# Reading side-chain swaps in a minibinder against a Fido domain protein

A phenylalanine at the end of a helix is the landmark of this binding site, offering an aromatic ring amid aliphatic and charged side chains. It belongs to the target, a Fido domain-containing protein from unclassified Candidatus Omnitrophota.

Target sequence: MKIRYLIYNEILDLYKEQISKFGGLCAIRDNNALLSIVANPRREFAGRELYPTIASKAAILVFSIVKNHPFMDGNKRTAYICGRLFLRLNDHDLACDHARLKDLILNIATSKASLDDVKDWFEINIDKKDSLKIKTKIKED

Starting minibinder, 64 residues: QISRKKFRIIILEVLLDFILLALSSKKKGSDDDDDDDFNFGFKSEKDLEKLLKLIKEELKKLRD

Backbone model:
Amino acid sequence: MKIRYLIYNEILDLYKEQISKFGGLCAIRDNNALLSIVANPRREFAGRELYPTIASKAAILVFSIVKNHPFMDGNKRTAYICGRLFLRLNDHDLACDHARLKDLILNIATSKASLDDVKDWFEINIDKKDSLKIKTKIKED
Amino acid sequence: QISRKKFRIIILEVLLDFILLALSSKKKGSDDDDDDDFNFGFKSEKDLEKLLKLIKEELKKLRD
């Protein structure tokens, strides 16, 4: 199956929507950082992907939004939402209490979690087997 | 191949889940609910419930 990546305008539009709904200063702080974040999940070296799995691609997406601070406000919220969206677009989702992704993002922001830690976290805590039918019950609560 | 409609449905489902997480934190009288920028711009529980209702309504329209 071909992987569905988030593109620049999708991330930016999602950022604007969540700022409009939830608050904060709506402005790009570093557009070059945002361009790099968009490119990172596809990045290759010597003809090999640096992030070959769905888990590792979600990891670099979330890690880089938090660490590179592309926006003036709402970087942590955007990382959470984009990470979840990327997984869902690729037939994956969290297989754990969803608050644990919030905890991971706080650990990235405080430099308590390295990129390798985040990659390992996603490998353990996502599930390909979960169907949308199973997840709809959880969301109603 | 994801249509614009399905893409929008997934976005709304993620936002709904995120709001539910925030509401759960506020109902517990959380010790740490506003220190880490996950506090939806200090939206009240009532404001978050309004957003939740609007998102559920949009989801219902898109799914039928």

All structures here are computer models, and all effects on binding are predicted from them rather than measured.

That phenylalanine is target F22. The binder's first helix runs along target Y80, I81, R84, L85 and R88, a long loop sets F38 among target K76, Y80, K102, I105 and L106, and the second helix meets target K21 and F22. Residues belong to the binder unless marked as the target's.

Each mutant is built on the current lead, initially the starting design. Its swaps arrive together, so any explanation resting on one of them is an inference.

## Mutant 1

Predicted binding to the target after I10L, E13D, F38N and L51M: reduced. The F38 ring rests among five target side chains, whereas the small, polar asparagine only grazes target L106, a plausible cost. Residue 10 moves from target L85 and R88 to L89 as the binder shifts. D13 and M51 keep their predecessors' partners.

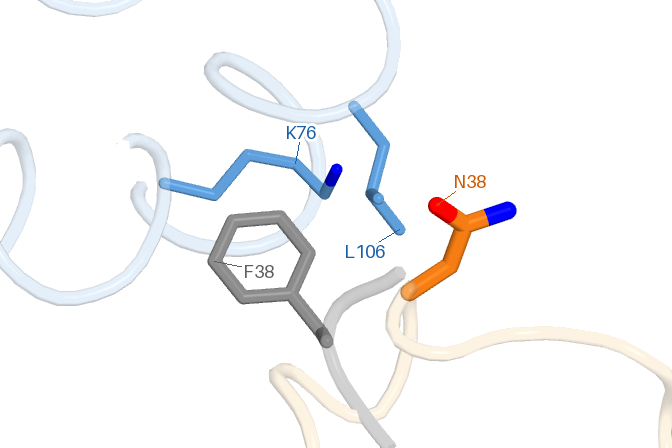
F38N near target K76 and L106, with the old binder overlaid on the new pose, the old side chain gray, the new one orange and target residues blue. Dashes in these pictures mark polar contacts in a single prediction; a bond that most other predictions lack is treated as absent in the text.

## Mutant 2

For the F7Y, R8L, D36Q and F38S mutant, binding is expected to deteriorate. Serine trades the nonpolar contacts of F38 for a backbone hydrogen bond to target K102, and leucine cannot replace the salt bridge from R8 to target E17. Either loss could matter. Y7 preserves the ring's packing, and residue 36 stays unengaged.

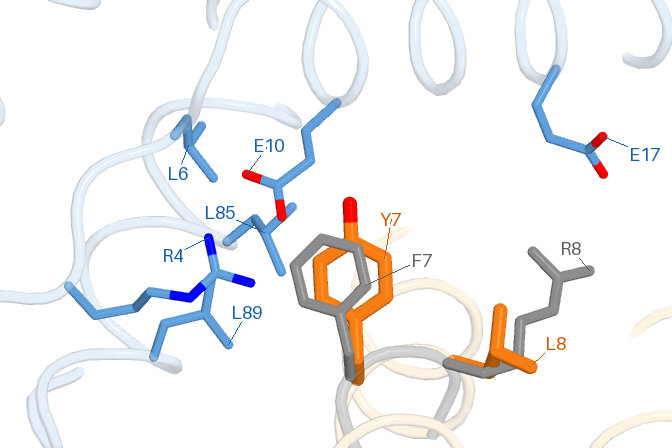
F7Y and R8L with target E10, E17, L85 and L89.

## Mutant 3

The modelled affinity conferred by F7L, L15E, I19H and K43Y trails that of the current lead. L7 no longer reaches target E10. Residue 15 exchanges packing against target F22 and I81 for bonds to target Q18 and K21, but its new negative charge lies near target E17, which may offset those gains. H19 and Y43 still touch target F22.

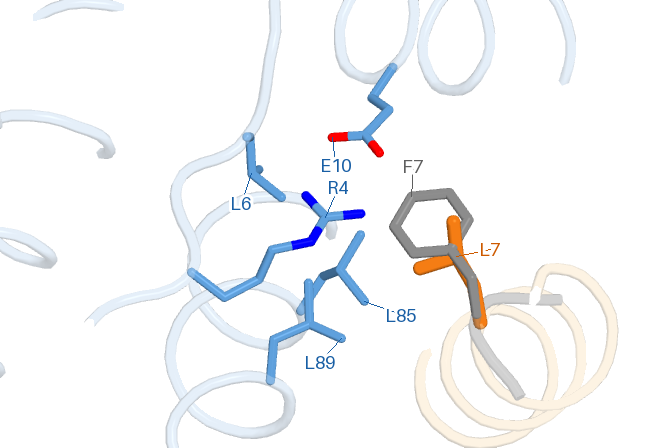
F7L with target E10, L85 and L89.

## Mutant 4

Computed binding after L16E, I19R, L21M and D37E: sharply reduced. In the loop, E37 gains a salt bridge to target K76 and hydrogen bonds to the nearby backbone. However, R19 abandons target F22, and M21 trades target H98 for K102. Residue 16 has no steady partner either way. The contacts do not readily explain so large a drop.

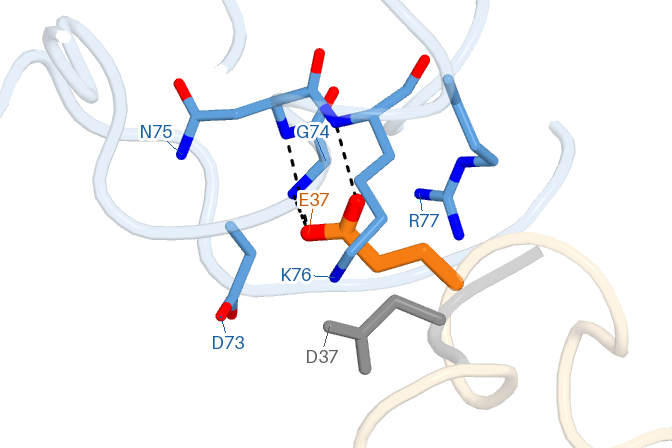
D37E with target G74, N75, K76 and R77.

## Mutant 5

With F7M, E13K, I19F and F38Q, predicted binding weakens. Reversing the charge at position 13 turns a salt bridge with target R88 into a likely repulsion, and Q38 only skims the patch that phenylalanine occupies. M7 retains the old partners and F19 adds target K21, apparently without compensating.

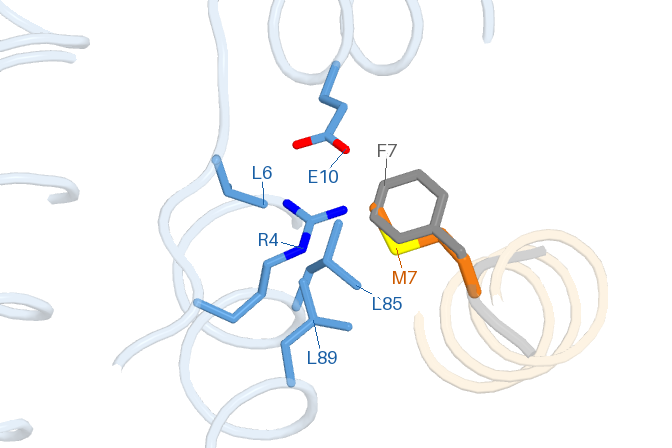
F7M with target E10, L85 and L89.

## Mutant 6

The affinity computed for R8Q, E13Q, V14A and D37S falls far below the current lead's. The glutamines remove the first helix's salt bridges to target E17 and R88, though a hydrogen bond to the latter remains. The shorter A14 loses target R84. Together these losses probably outweigh the closer contact between S37 and target K76.

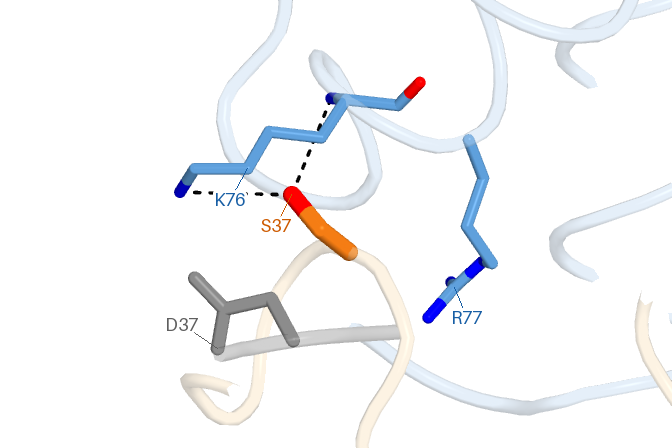
D37S with target K76 and R77.

## Mutant 7

Predicted binding after R8Q, I10R, E13A and F40I: greatly reduced. The same salt bridges disappear, with Q8 keeping a hydrogen bond to target E17 and A13 finding no partner. R10 touches target L89 in place of L85 and R88, while I40 stays on target F22. Stripping both an acid and a nonpolar neighbour from target R88 may be especially costly.

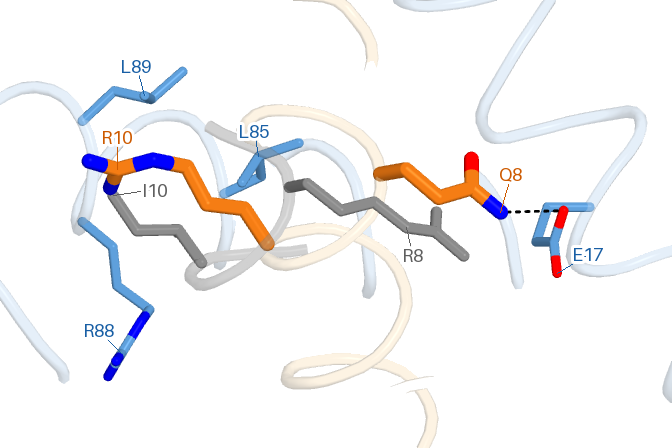
I10R and R8Q with target E17, L85, R88 and L89.

## Mutant 8

For E13D, V14I, L15I and K43L, modelled binding persists about unchanged. Aspartate preserves the bridge to target R88, and L43 stays against target F22. I14 adds target L85 while I15 loses target I81, so gain and loss may cancel. The starting design remains the current lead.

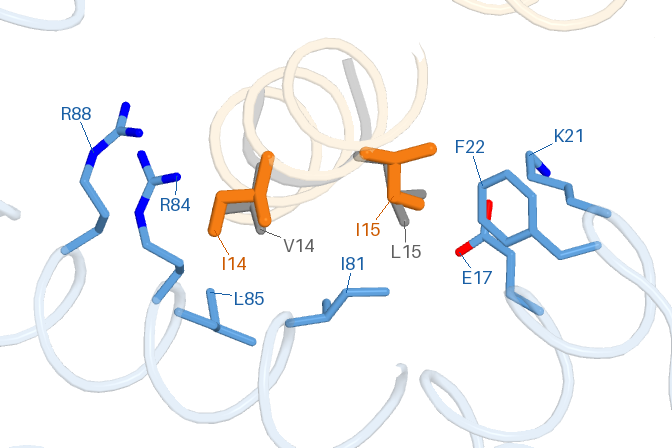
V14I and L15I with target F22, I81, R84 and L85.

## Mutant 9

The predicted affinity conferred by E13I, L15V, I19V and D36K trails the current lead's by a wide margin. I13 cannot pair with target R88, and K36 only brushes target R77. Both valines still reach target F22, but the binder shifts and residues 15 and 18 lose target I81, suggesting a less well seated helix.

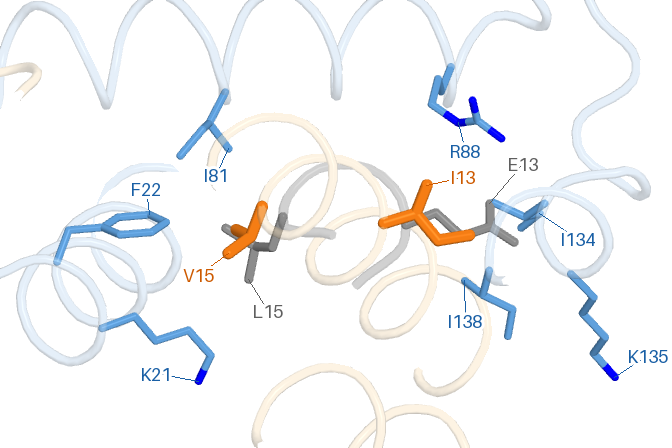
L15V and E13I with target K21, F22, I81 and R88.

## Mutant 10

Expected binding after I2Y, R8H, F40L and K43W: essentially unchanged. Near the binder's amino terminus, Y2 adds hydrogen bonds to target D91 and the backbone of target R88 and L89. W43 adds target K21, and L40 keeps target F22. Losing the salt bridge from R8 to target E17 may balance the gains. None of these swaps is kept.

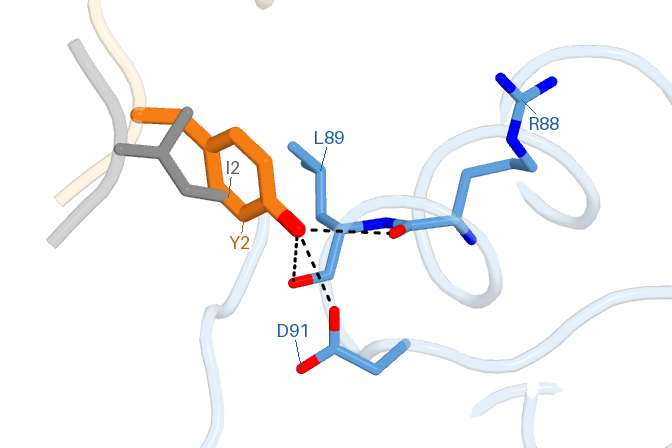
I2Y with target R88, L89 and D91.

## Mutant 11

For F7N, I11M, E13Q and F38W, binding is predicted to decline. N7 largely withdraws from target E10, L85 and L89, and Q13 reduces the salt bridge with target R88 to a hydrogen bond. M11 moves from target L85 to L14 and I81. W38 stays in the loop's patch, exchanging target L106 for R77, so the losses on the helix look the likelier cause.

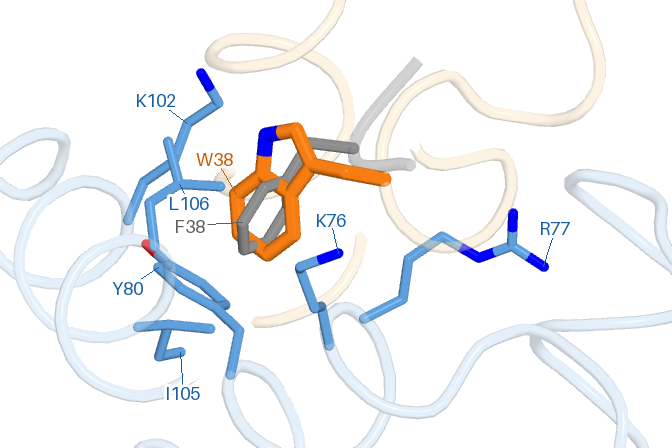
F38W with target K76, R77, Y80, K102, I105 and L106.

## Mutant 12

The modelled affinity conferred by F7Y, V14I, F18L and L21I exceeds that of the current lead. Tyrosine keeps the ring's packing and adds a hydrogen bond to target E10. The larger I14 reaches target Y80 and L85 as well as I81 and R84. L18 trades target R77 for F22, and I21 trades target H98 for K102.

F7Y and V14I also appear in mutants that bring no gain, so the benefit may depend on how the whole helix face fits. All four swaps carry forward in the new lead.

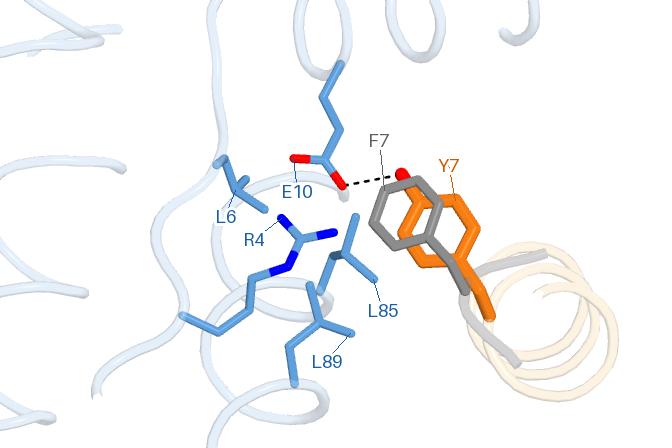
F7Y with target E10, L85 and L89.

## Mutant 13

Computed binding after I21F, D36N, D37R and L51F: about the same. The binder shifts, with F21 adding target H98 and residue 51 moving from target F22 to K21. Replacing the loop's acids ends their contacts with the positively charged target K76 and R77, perhaps cancelling the extra packing. The current lead stands.

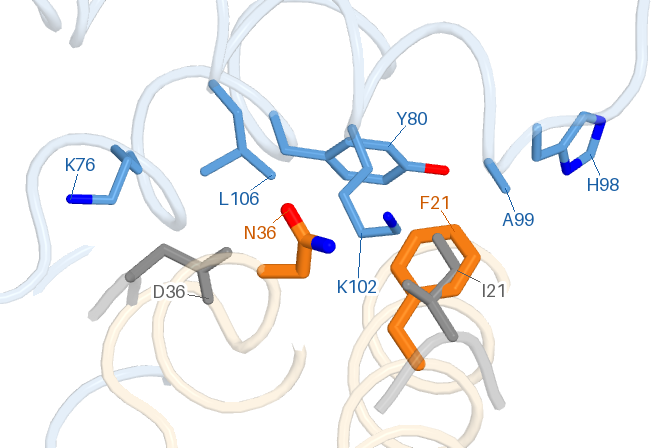
I21F and D36N with target K76, Y80, H98, A99 and K102.

## Mutant 14

With K6I, L15A, L18A and L51V, binding is expected to deteriorate. A15 loses target K21 and I81, while A18 loses target F22 and I81 and retains only target Y80. Methyl groups probably leave this stretch underfilled. The binder shifts, and new contacts from I6 to target I134 and from V51 to target K21 seem insufficient.

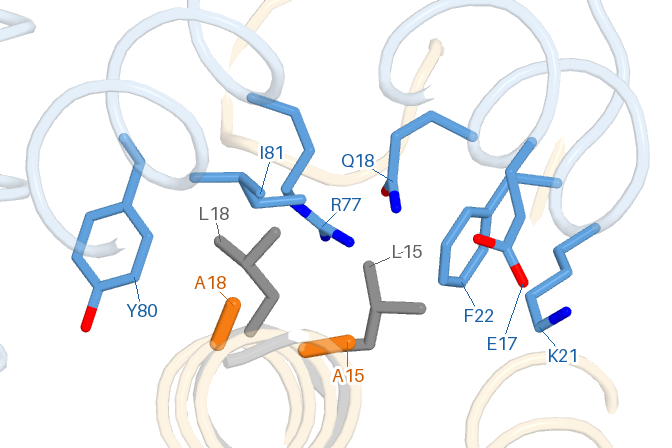
L18A and L15A with target K21, F22, Y80 and I81.

## Mutant 15

The affinity predicted for L18D, I19F, I21V and F40I falls short of the current lead's. D18 forms a salt bridge with target K102 but gives up target F22, Y80 and I81, likely a poor exchange on a nonpolar surface. The shorter V21 loses its partners and the binder shifts, although F19 and I40 both touch target F22.

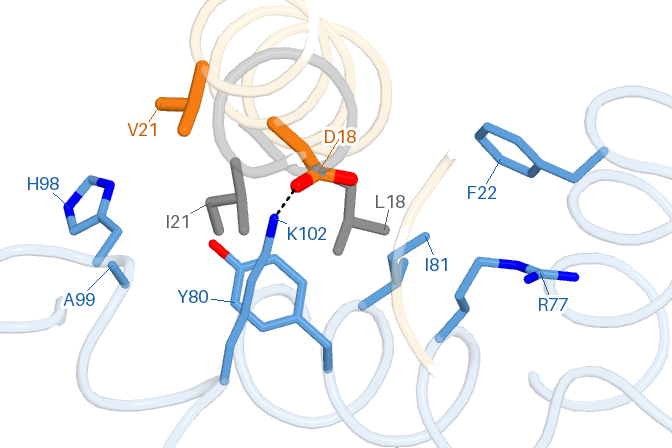
L18D and I21V with target F22, Y80, I81, A99 and K102.

## Mutant 16

Predicted binding after K5R, D17S, F40P and K43R: improved. R43 stays against target F22 and adds hydrogen bonds to the backbone of target S20 and K21, a natural role for arginine at a helix end. Residue 40 moves from target R77 to F22, and proline may also stiffen the loop.

S17 gives up target H98 and the salt bridge to target R84, but hydrogen-bonds to that arginine and lies against target Y80. R5 has no steady partner. This mutant becomes the current lead, with all four swaps.

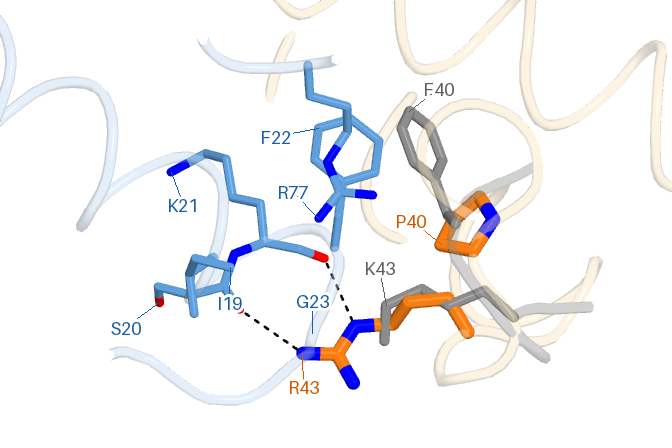
K43R and F40P with target S20, K21, F22 and R77.

## Mutant 17

For I11V, E13K, L15Y and L18F, modelled binding weakens. V11 adds target L85, Y15 gains target I81 and a hydrogen bond to target E17, and F18 trades target I81 for R77. K13 forfeits the salt bridge to target R88, a likely contributor given the earlier mutants lacking that acid.

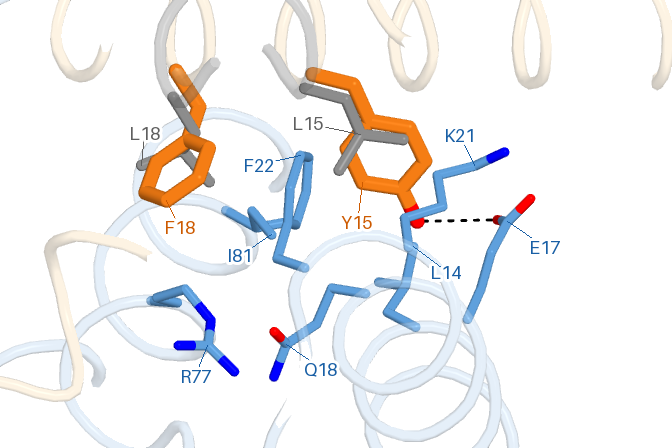
L15Y and L18F with target E17, K21, F22, R77 and I81.

## Mutant 18

The computed affinity conferred by Y7G, D34E, F38W and I55V trails the current lead's. Glycine erases the tyrosine's contacts with target E10, L85 and L89 and may loosen the helix. W38 again misses target L106, V55 draws back from target K21, and E34 loses a faint contact with target T110.

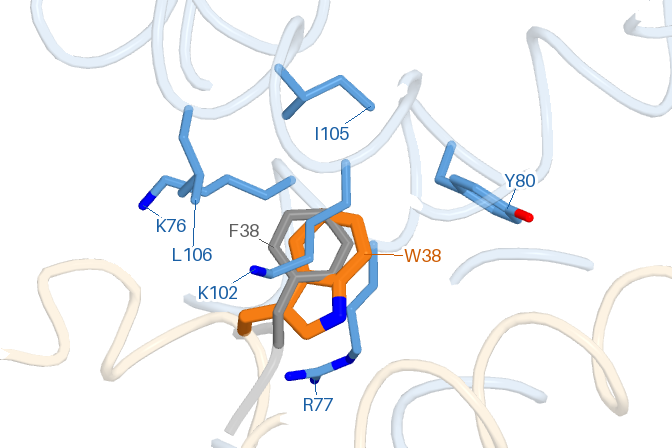
F38W with target K76, Y80, K102, I105 and L106.

## What this target wants from a binder

The best design by prediction is mutant 16, which differs from the start by K5R, F7Y, V14I, D17S, F18L, L21I, F40P and K43R.

Final sequence: QISRRKYRIIILEILLSLILIALSSKKKGSDDDDDDDFNPGFRSEKDLEKLLKLIKEELKKLRD

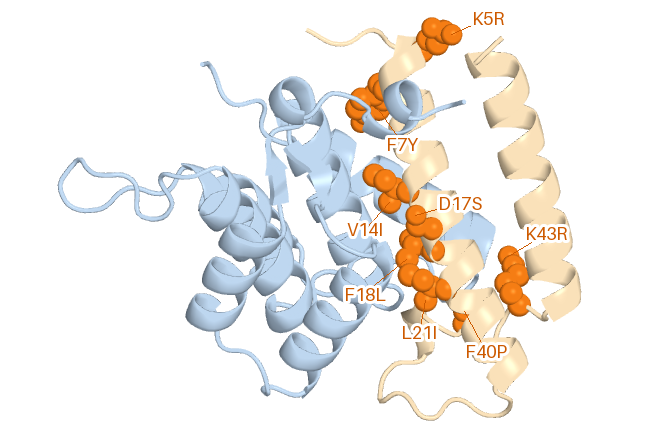
The final complex, with the target pale blue, the binder pale orange and side chains that differ from the start as orange spheres.

The predictions favor a first helix with a well-filled nonpolar face. Y7 covers target L85 and L89 while bonding to target E10, and the branched I14, L18 and I21 gather around target Y80. Complementary charges flank this face, with R8 opposite target E17 and an acid at position 13 opposite target R88. Position 17 can do without its charge, at least in the final combination.

In the loop, they favor F38 beside target Y80, I105 and L106. Target F22 is surrounded by L18, I19, P40, R43 and the second helix's L48, with R43 also bonding to the neighbouring target backbone.

Although no swap is tested alone, the predictions argue against a neutral or positive residue at position 13, any of the tested replacements for F38, glycine or asparagine at position 7, and alanine or an acid at positions 15 and 18.